Designing a minibinder against the mitochondrial 10 kDa heat shock protein

The target was the mitochondrial 10 kDa heat shock protein from Neoptera.

Target sequence: MASVATKFRPLFDRVLVKRLDAVKQSKGGIMLPESASKKIREATVIAVGPGARNQDGKPVPIDVNVGDRVLLPEYGGTAIQLDDDDSYTIFKESELLAKVE

Starting binder sequence: SNNFKNLNKIMFFEFIADDSVDLEEMHRDLERLLEENGIEYRLDMVEDPRKKPGGKARNYYIIVQSPEGDEDRIYRLIRDYMRRKYGIRIRRK

In silico complex, binder last:
């Protein structure tokens, strides 16, 4: 099955991320903790763009790597919905708040 | 400034372009087009790296998030702009 990373390569200084899943434990009748009502602000980097070009026209490589875990801003990003999975988002590298771990 | 919480529709517009097209300029121009028409939006572009139309040409998507109701208007604005400035046909997915 094709993944989002094989269908969509971000351009410029954009980074494609997948938000970490909310803990969905309600299927067993167990109520999720209050964290299920909070925004999910951590994500895994799925794909990276080639970087923005500097004044010499050369790409400035993106300083995150596929597989990195990042902290997202409260708002922003361009959501991508594939199939029934809407956890993918494109951010500018500069919008990412931090690498995590 | 956009209110991203109300952007509940997403659209994909596919196009083919070679390296003579300044994609960063295109991105900025498309944003200006939507802003000038009073449309709330989020817009970005991606490549489909699995499609290779030939030569230096590549396959791209314009991804637009918008409020419900603006979909056809956004399509027509972008379609007309892409045809006028670049001679490029887009395909609504």
């Amino acid at each position: 099955m094709a993944s989002v990373a094989t269908k969509f390569r971000p351009l410029f200084d954009r980074v494609l991320v997948k938000r970490l899943d909310a803990v969905k434990q309600s299927k067993g009748g167990i109520m999720l903790p209050e964290s299920a009502s909070k925004k999910i602000r951590e994500a895994t980097v799925i794909a990276v763009g080639p970087g923005a070009r500097n004044q010499d026209g050369k790409p400035v490589p993106i300083d995150v790597n596929v597989g990195d875990r990042v902290l997202l801003p409260e708002y922003g990003g361009t959501a991508i919905q594939l199939d029934d999975d809407d956890s993918y988002t494109i951010f500018k590298e500069s919008e990412l708040l931090a690498k995590v771990e | 400034s956009n209110n991203f919480k109300n952007l509940n529709k997403i659209m994909f517009f596919e196009f083919i372009a070679d390296d003579s097209v300044d994609l960063e300029e295109m991105h900025r121009d498309l944003e200006r087009l939507l802003e000038e028409n009073g449309i709330e939006y989020r817009l970005d572009m991606v490549e489909d790296p699995r499609k290779k139309p030939g030569g230096k040409a590549r396959n791209y998507y314009i991804i637009v998030q918008s409020p419900e109701g603006d979909e056809d208007r956004i399509y027509r604005l972008i379609r007309d702009y892409m045809r006028r400035k670049y001679g490029i046909r887009i395909r609504r997915k």

All structures and shifts in binding described here were computed, and none was checked by experiment.

Round 1. The starting binder served as the first template, and the change was leucine 23 to arginine, in its second helix. Leu23 had rested against the target's Phe12. Predicted binding deteriorated sharply. The variant could not be placed reliably on the target, so its contacts were unknown, but a charged side chain was probably a poor substitute for leucine's hydrophobic contact with the ring.

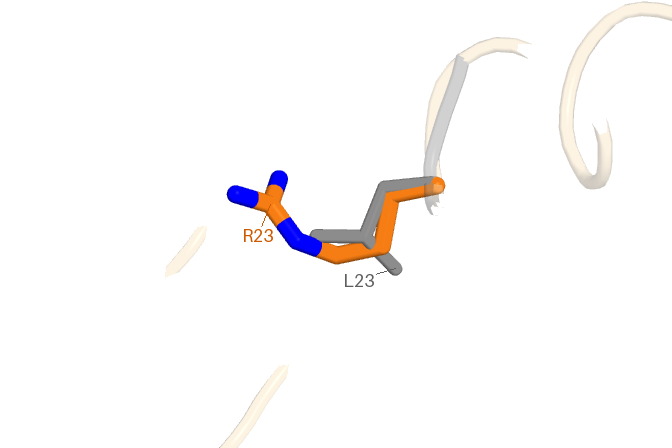
Leucine 23 to arginine, with the old binder overlaid on the new pose, the old side chain gray and the new one orange; target residues, blue elsewhere, are too distant to appear. These views use one predicted model apiece and draw its polar contacts as dashes; the text goes by what most predictions agree on, which may be fewer bonds.

Round 2. Glutamine 65, in the binder's third strand, was changed to tyrosine. The glutamine had touched the target's Ala79 and hydrogen-bonded to its backbone. The modelled complex was likely looser than with the template. No trustworthy pose emerged, though a rigid ring may have been unable to reproduce the hydrogen bond of the slimmer amide.

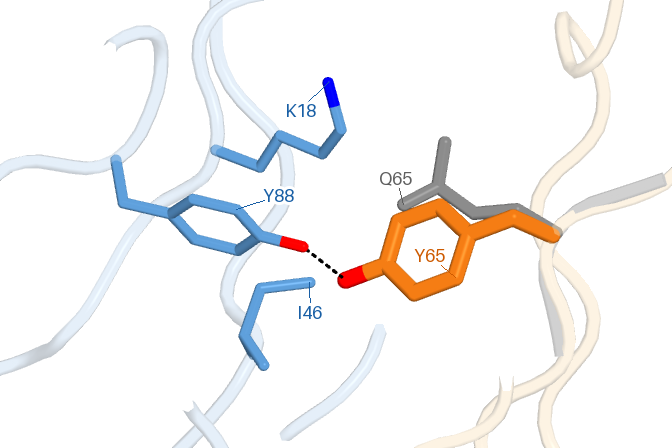
Glutamine 65 to tyrosine, with the old binder overlaid on the new pose, near target Lys18, Ile46 and Tyr88.

Round 3. On the same strand, isoleucine 63 was changed to leucine. Ile63 had lain against the target's Ile80. This binder was predicted to grip the target worse, and its position was uncertain. The two side chains share size and hydrophobic character, so the loss perhaps reflected shape: isoleucine branches next to the backbone, which generally suits a strand.

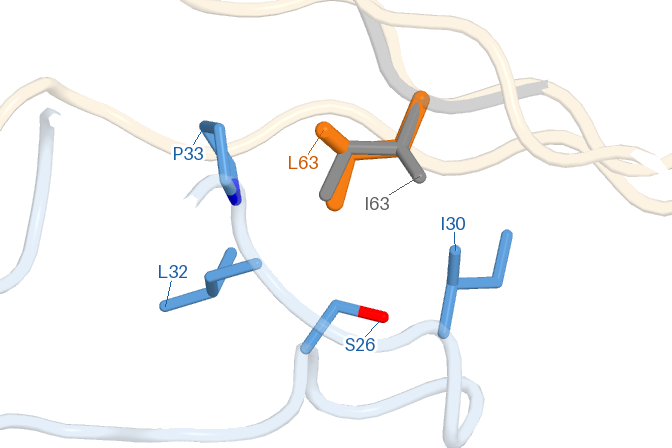
Isoleucine 63 to leucine in an overlay, with target Ser26, Ile30, Leu32 and Pro33.

Round 4. Aspartate 44, in the binder's second strand, was changed to tyrosine. Asp44 had formed a salt bridge with the target's Arg14 and touched its Thr78. The prediction was a large reduction in binding. No dependable contacts could be assigned, but a neutral ring cannot form a salt bridge, and the missing charge or added bulk probably accounted for the loss.

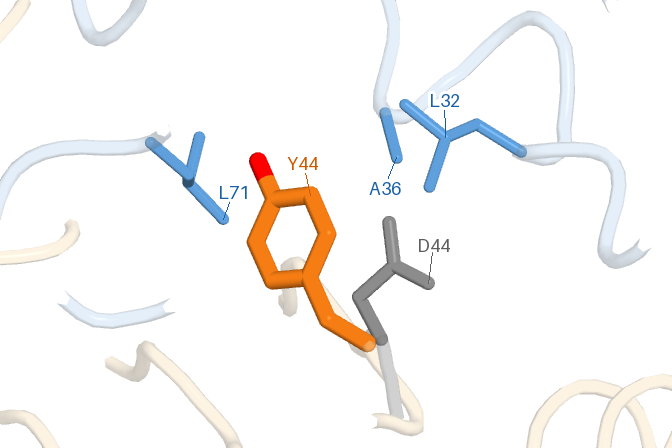
Aspartate 44 to tyrosine in an overlay, with target Leu32, Ala36 and Leu71.

Round 5. Isoleucine 10, in the binder's first strand, was changed to phenylalanine. Ile10 had been another neighbor of the target's Ile80. Following the change, the binder was expected to bind more weakly. Its placement was doubtful, leaving only the inference that a broad ring fitted this spot less well than a compact aliphatic group.

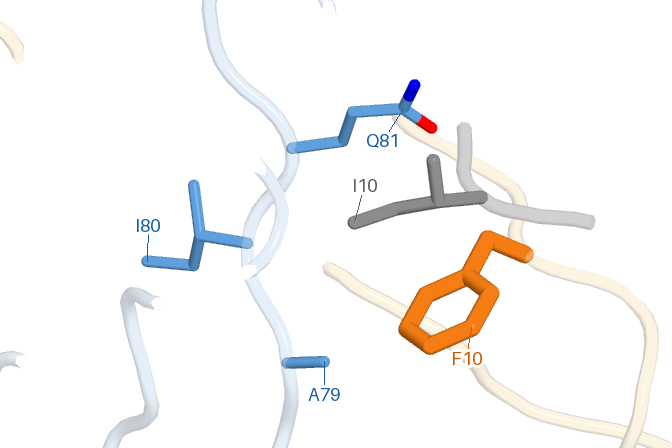
Isoleucine 10 to phenylalanine, beside target Ala79, Ile80 and Gln81.

Round 6. Two binder changes came together: leucine 23 to tyrosine and, in the second strand, aspartate 48 to tyrosine. Leu23 had contacted target Phe12, whereas Asp48 had only grazed target Thr6 and Lys7. Computed affinity fell. There was no reliable structure to show what either ring did, and the loss could not be assigned to one of them.

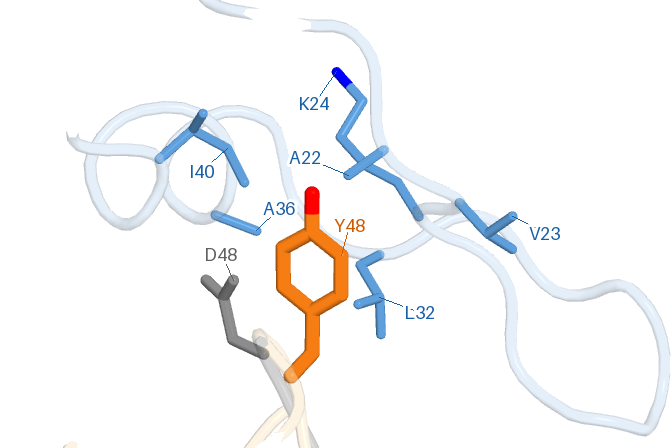
Aspartate 48 to tyrosine in an overlay, with target residues including Val23, Lys24, Leu32 and Ile40.

Round 7. The binder's aspartate 44 was changed to tyrosine and its aspartate 48 to phenylalanine. The former had paired with target Arg14, and the latter had brushed target Thr6 and Lys7. Modelled binding deteriorated greatly, and no convincing pose was found. Tyr44 alone had produced a large loss in round 4, so it may have sufficed here, and Phe48 did not rescue it.

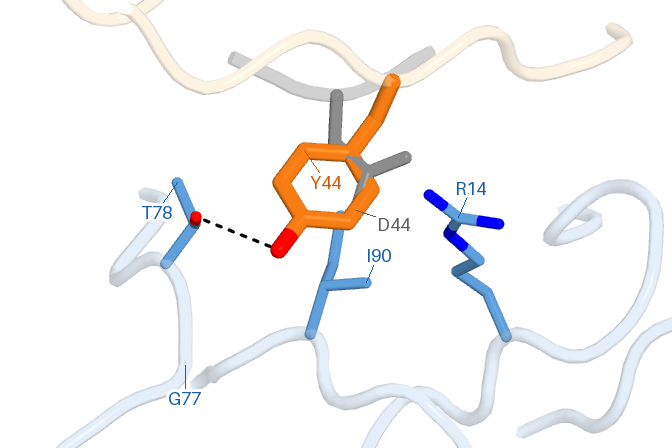
Aspartate 44 to tyrosine, with target Arg14, Gly77, Thr78 and Ile90.

Round 8. The binder's leucine 23 was changed to methionine and its second-strand arginine 42 to asparagine. Leu23 had touched target Phe12, while Arg42 had stretched along target Gly76, Gly77 and Thr78, hydrogen-bonding to the Gly77 backbone. The predicted complex was likely looser than the template's. Its geometry remained unsettled. Asparagine may have been too short to follow that loop, although methionine could also have contributed.

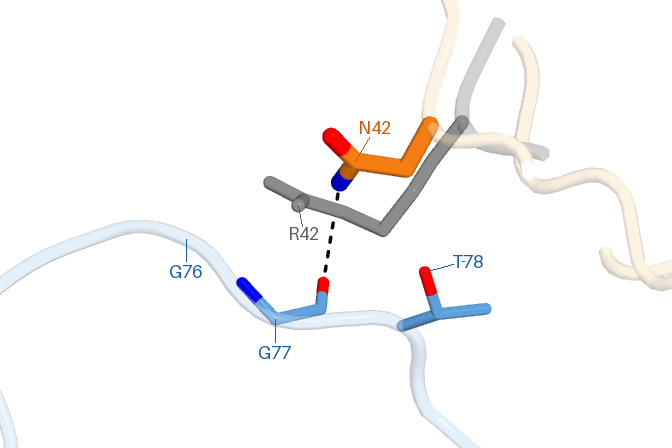
Arginine 42 to asparagine, beside target Gly76, Gly77 and Thr78.

Round 9. Leucine 23 to isoleucine was combined with arginine 50 to tyrosine, in a binder loop. The old residues had touched the target's Phe12 and Thr6, respectively. This binder was computed to grip the target far worse. Without a credible pose, the effect of a beta-branched residue in the helix could not be separated from that of a ring in the loop.

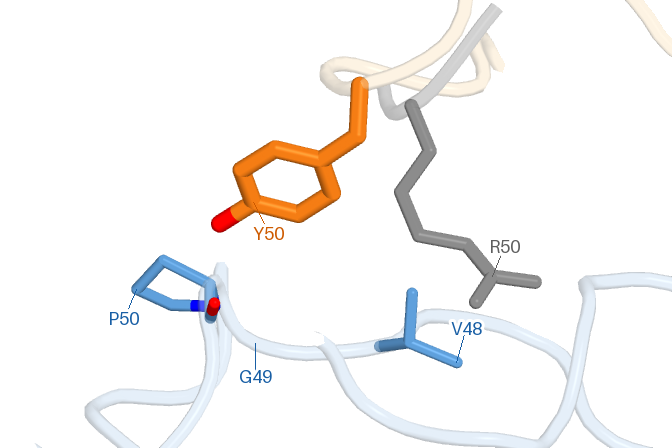
Arginine 50 to tyrosine in an overlay, with target Val48, Gly49 and Pro50.

Round 10. The binder's isoleucine 10 was changed to methionine and its second-strand valine 46 to tryptophan. Ile10 had met target Ile80, and Val46 had sat against target Phe8 and Arg9. The predicted call was reduced binding, with no clear arrangement of the partners. Both changes replaced compact, strand-favoring residues with longer ones, and either might have disturbed the fit.

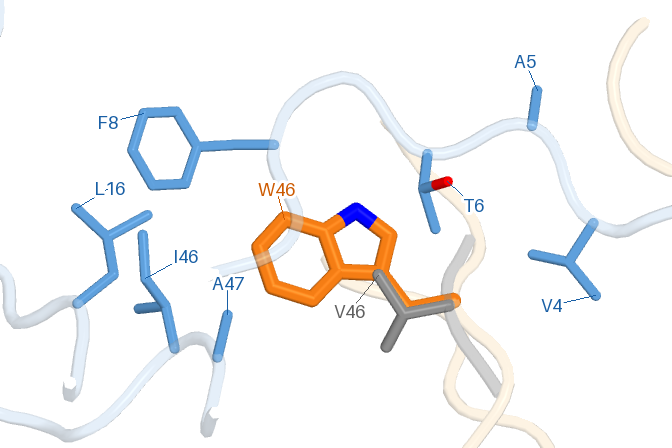
Valine 46 to tryptophan in an overlay, with target residues including Thr6, Phe8, Leu16 and Ile46.

Round 11. Glutamate 47, in the binder's second strand, was changed to aspartate. Glu47 had held the target's Arg9 through packing, a salt bridge and a hydrogen bond between backbones. After the change, the binder was predicted to bind more weakly. The new contacts were uncertain, but since the charge was preserved, glutamate's longer reach or better tolerance of a strand probably mattered.

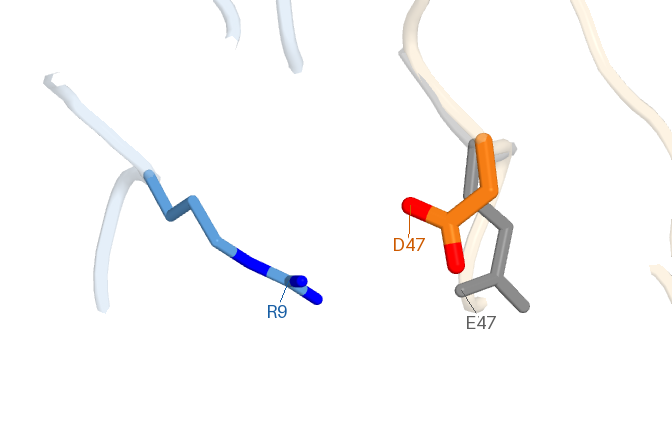
Glutamate 47 to aspartate in an overlay, with target Arg9.

Round 12. In the binder's second helix, leucine 23 was changed to lysine and glutamate 24 to arginine. Both had leaned on the target's Phe12. Expected affinity fell, and the binder had no well-defined position. Added positive charge may have suited this aromatic patch poorly, though neither change was tested alone.

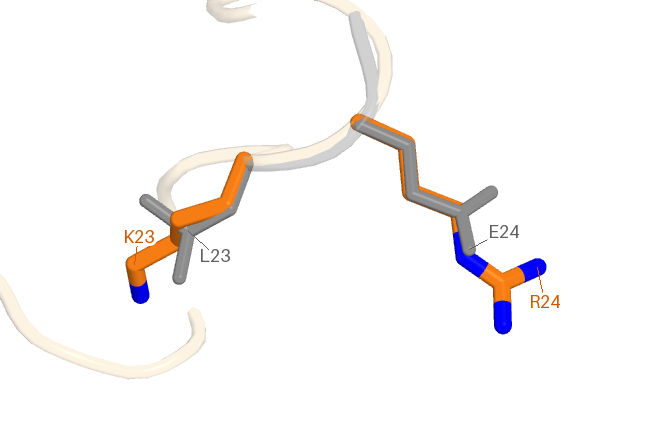
Leucine 23 to lysine and glutamate 24 to arginine in an overlay, with no target residue near enough to draw.

Round 13. The binder's glutamate 47, the partner of target Arg9 through both backbone and side chain, was changed to asparagine. Predicted binding deteriorated. The pose was again unreliable. Asparagine lacks the charge, but charged aspartate had also fared worse, so their shared shortness or weak preference for strands offered an explanation covering both.

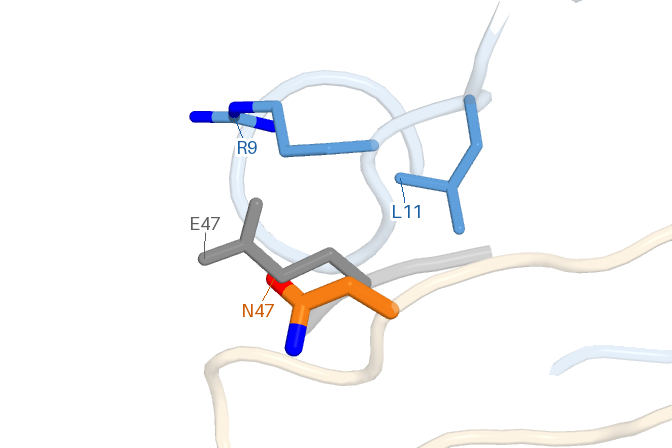
Glutamate 47 to asparagine, with target Arg9 and Leu11.

Round 14. The binder's arginine 42 was changed to aspartate. The arginine had run along target Gly76 to Thr78 and bonded to the backbone there. The computed complex was likely looser than with the template, which was still the starting binder. No firm contacts emerged, but as with asparagine in round 8, a short side chain may have failed to reach the loop.

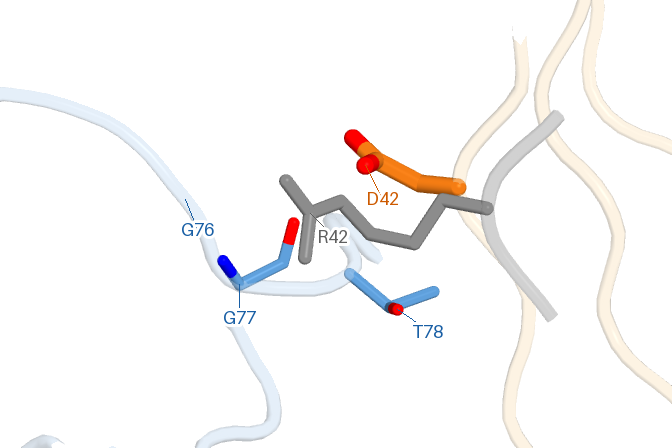
Arginine 42 to aspartate, beside target Gly76, Gly77 and Thr78.

Round 15. Phenylalanine 4 was changed to tyrosine in the binder's first helix, and histidine 27 to tyrosine in its second. Phe4 had touched target Gly76, and His27 target Phe12. This binder was predicted to grip the target far better and became the template. Tyr4 lay against target Tyr75 as well as Gly76, while Tyr27 kept the Phe12 contact and hydrogen-bonded to target Arg14. Nearby, binder Glu24 gained packing and a salt bridge with target Arg53, plus a hydrogen bond to its backbone. In exchange, binder Arg42 lost its Gly76 contact and Gly77 hydrogen bond, and binder Asp44 no longer packed against Thr78. Tyrosine plausibly suited these sites by offering both a ring and a polar tip, but neither change could be credited separately.

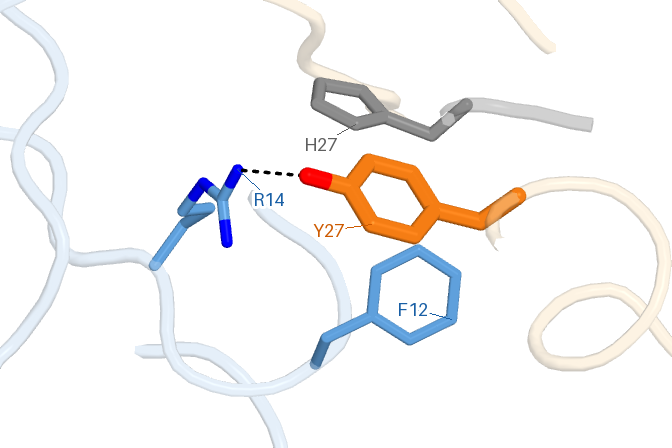
Histidine 27 to tyrosine, with target Phe12 and Arg14.

Round 16. On the template carrying Tyr4 and Tyr27, leucine 43 in the second strand was changed to phenylalanine. The backbone of Leu43 had hydrogen-bonded to target Arg14. The prediction was reduced binding, so the change was not kept. Phe43 lacked that bond and only skimmed target Thr78. Binder Ile10 and Arg42 gained packing along the same target loop, but binder Tyr4 left Gly76, and binder Glu24 lost its salt bridge and hydrogen bond to target Arg53. The larger ring probably shifted the interface, trading polar bonds for less useful packing.

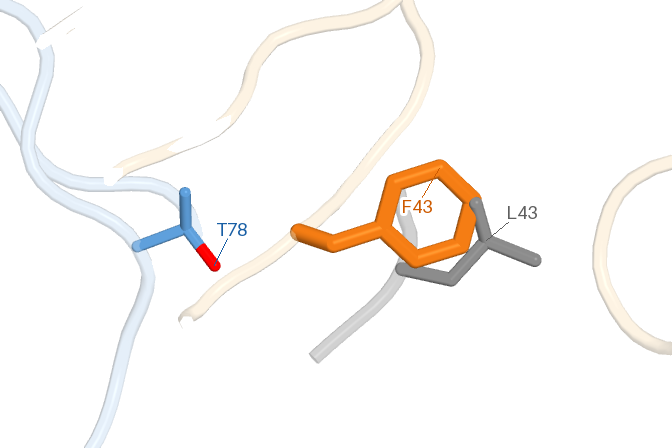
Leucine 43 to phenylalanine, with target Thr78.

Round 17. On the same template, proline 49, in the loop after the second strand, was changed to leucine. Pro49 had touched target Thr6 and Arg9. Following the change, the binder was expected to bind more strongly, and the leucine was kept. Leu49 lay along target Thr6, Lys7, Phe8 and Arg9, and its backbone hydrogen-bonded to that of Lys7. Binder Met45 gained contact with target Leu11, binder Arg50 moved from target Thr6 to Phe8, and binder Val46 lost its Phe8 contact. Proline has no backbone amide hydrogen to donate, so replacing it probably let the pairing between the two chains extend.

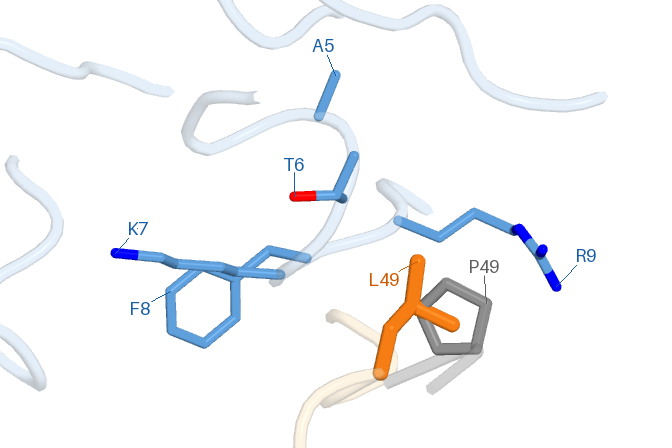
Proline 49 to leucine, with target Ala5, Thr6, Lys7, Phe8 and Arg9.

The best design came from round 17 and carried phenylalanine 4 to tyrosine, histidine 27 to tyrosine and proline 49 to leucine. It was predicted to bind far better than the starting binder, and its interface was modelled with confidence.

Final binder sequence: SNNYKNLNKIMFFEFIADDSVDLEEMYRDLERLLEENGIEYRLDMVEDLRKKPGGKARNYYIIVQSPEGDEDRIYRLIRDYMRRKYGIRIRRK

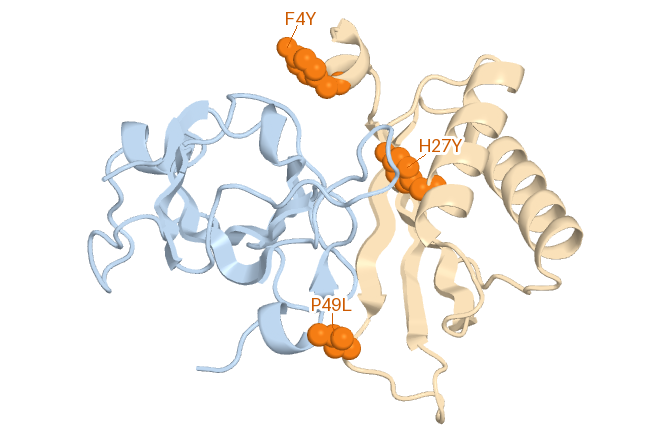
The whole final complex, with the target pale blue, the binder pale orange and the side chains that differ from the start as orange spheres.

The predictions favored a binder whose second strand and following loop paired with the target backbone at Lys7 and Arg9. Binder position 47 did best with glutamate, whose long acidic side chain reached target Arg9, and position 49 with leucine, which offered both packing and a free backbone amide. Around target Phe12 and Arg14, they favored hydrophobic contact edged with polar bonds: leucine at binder positions 23 and 43, aspartate at 44, tyrosine at 27, and glutamate at 24 reaching toward target Arg53. Binder Tyr4 arrived together with Tyr27 but was not among the final contacts, so its own value remained unclear.

Along the target's Gly77 and Thr78, the preferred binder residues were a long arginine at 42, which in the final model also formed a salt bridge with target Glu95, a beta-branched isoleucine at 63 and a hydrogen-bonding glutamine at 65. The predictions argued against shortening binder residues 42 or 47, placing arginine at 23 or leucine at 63, and introducing the aromatic rings tried at 10, 43, 44 and 65. Most of those variants lacked a reliable pose, so the preferences were better supported than the reasons offered for them.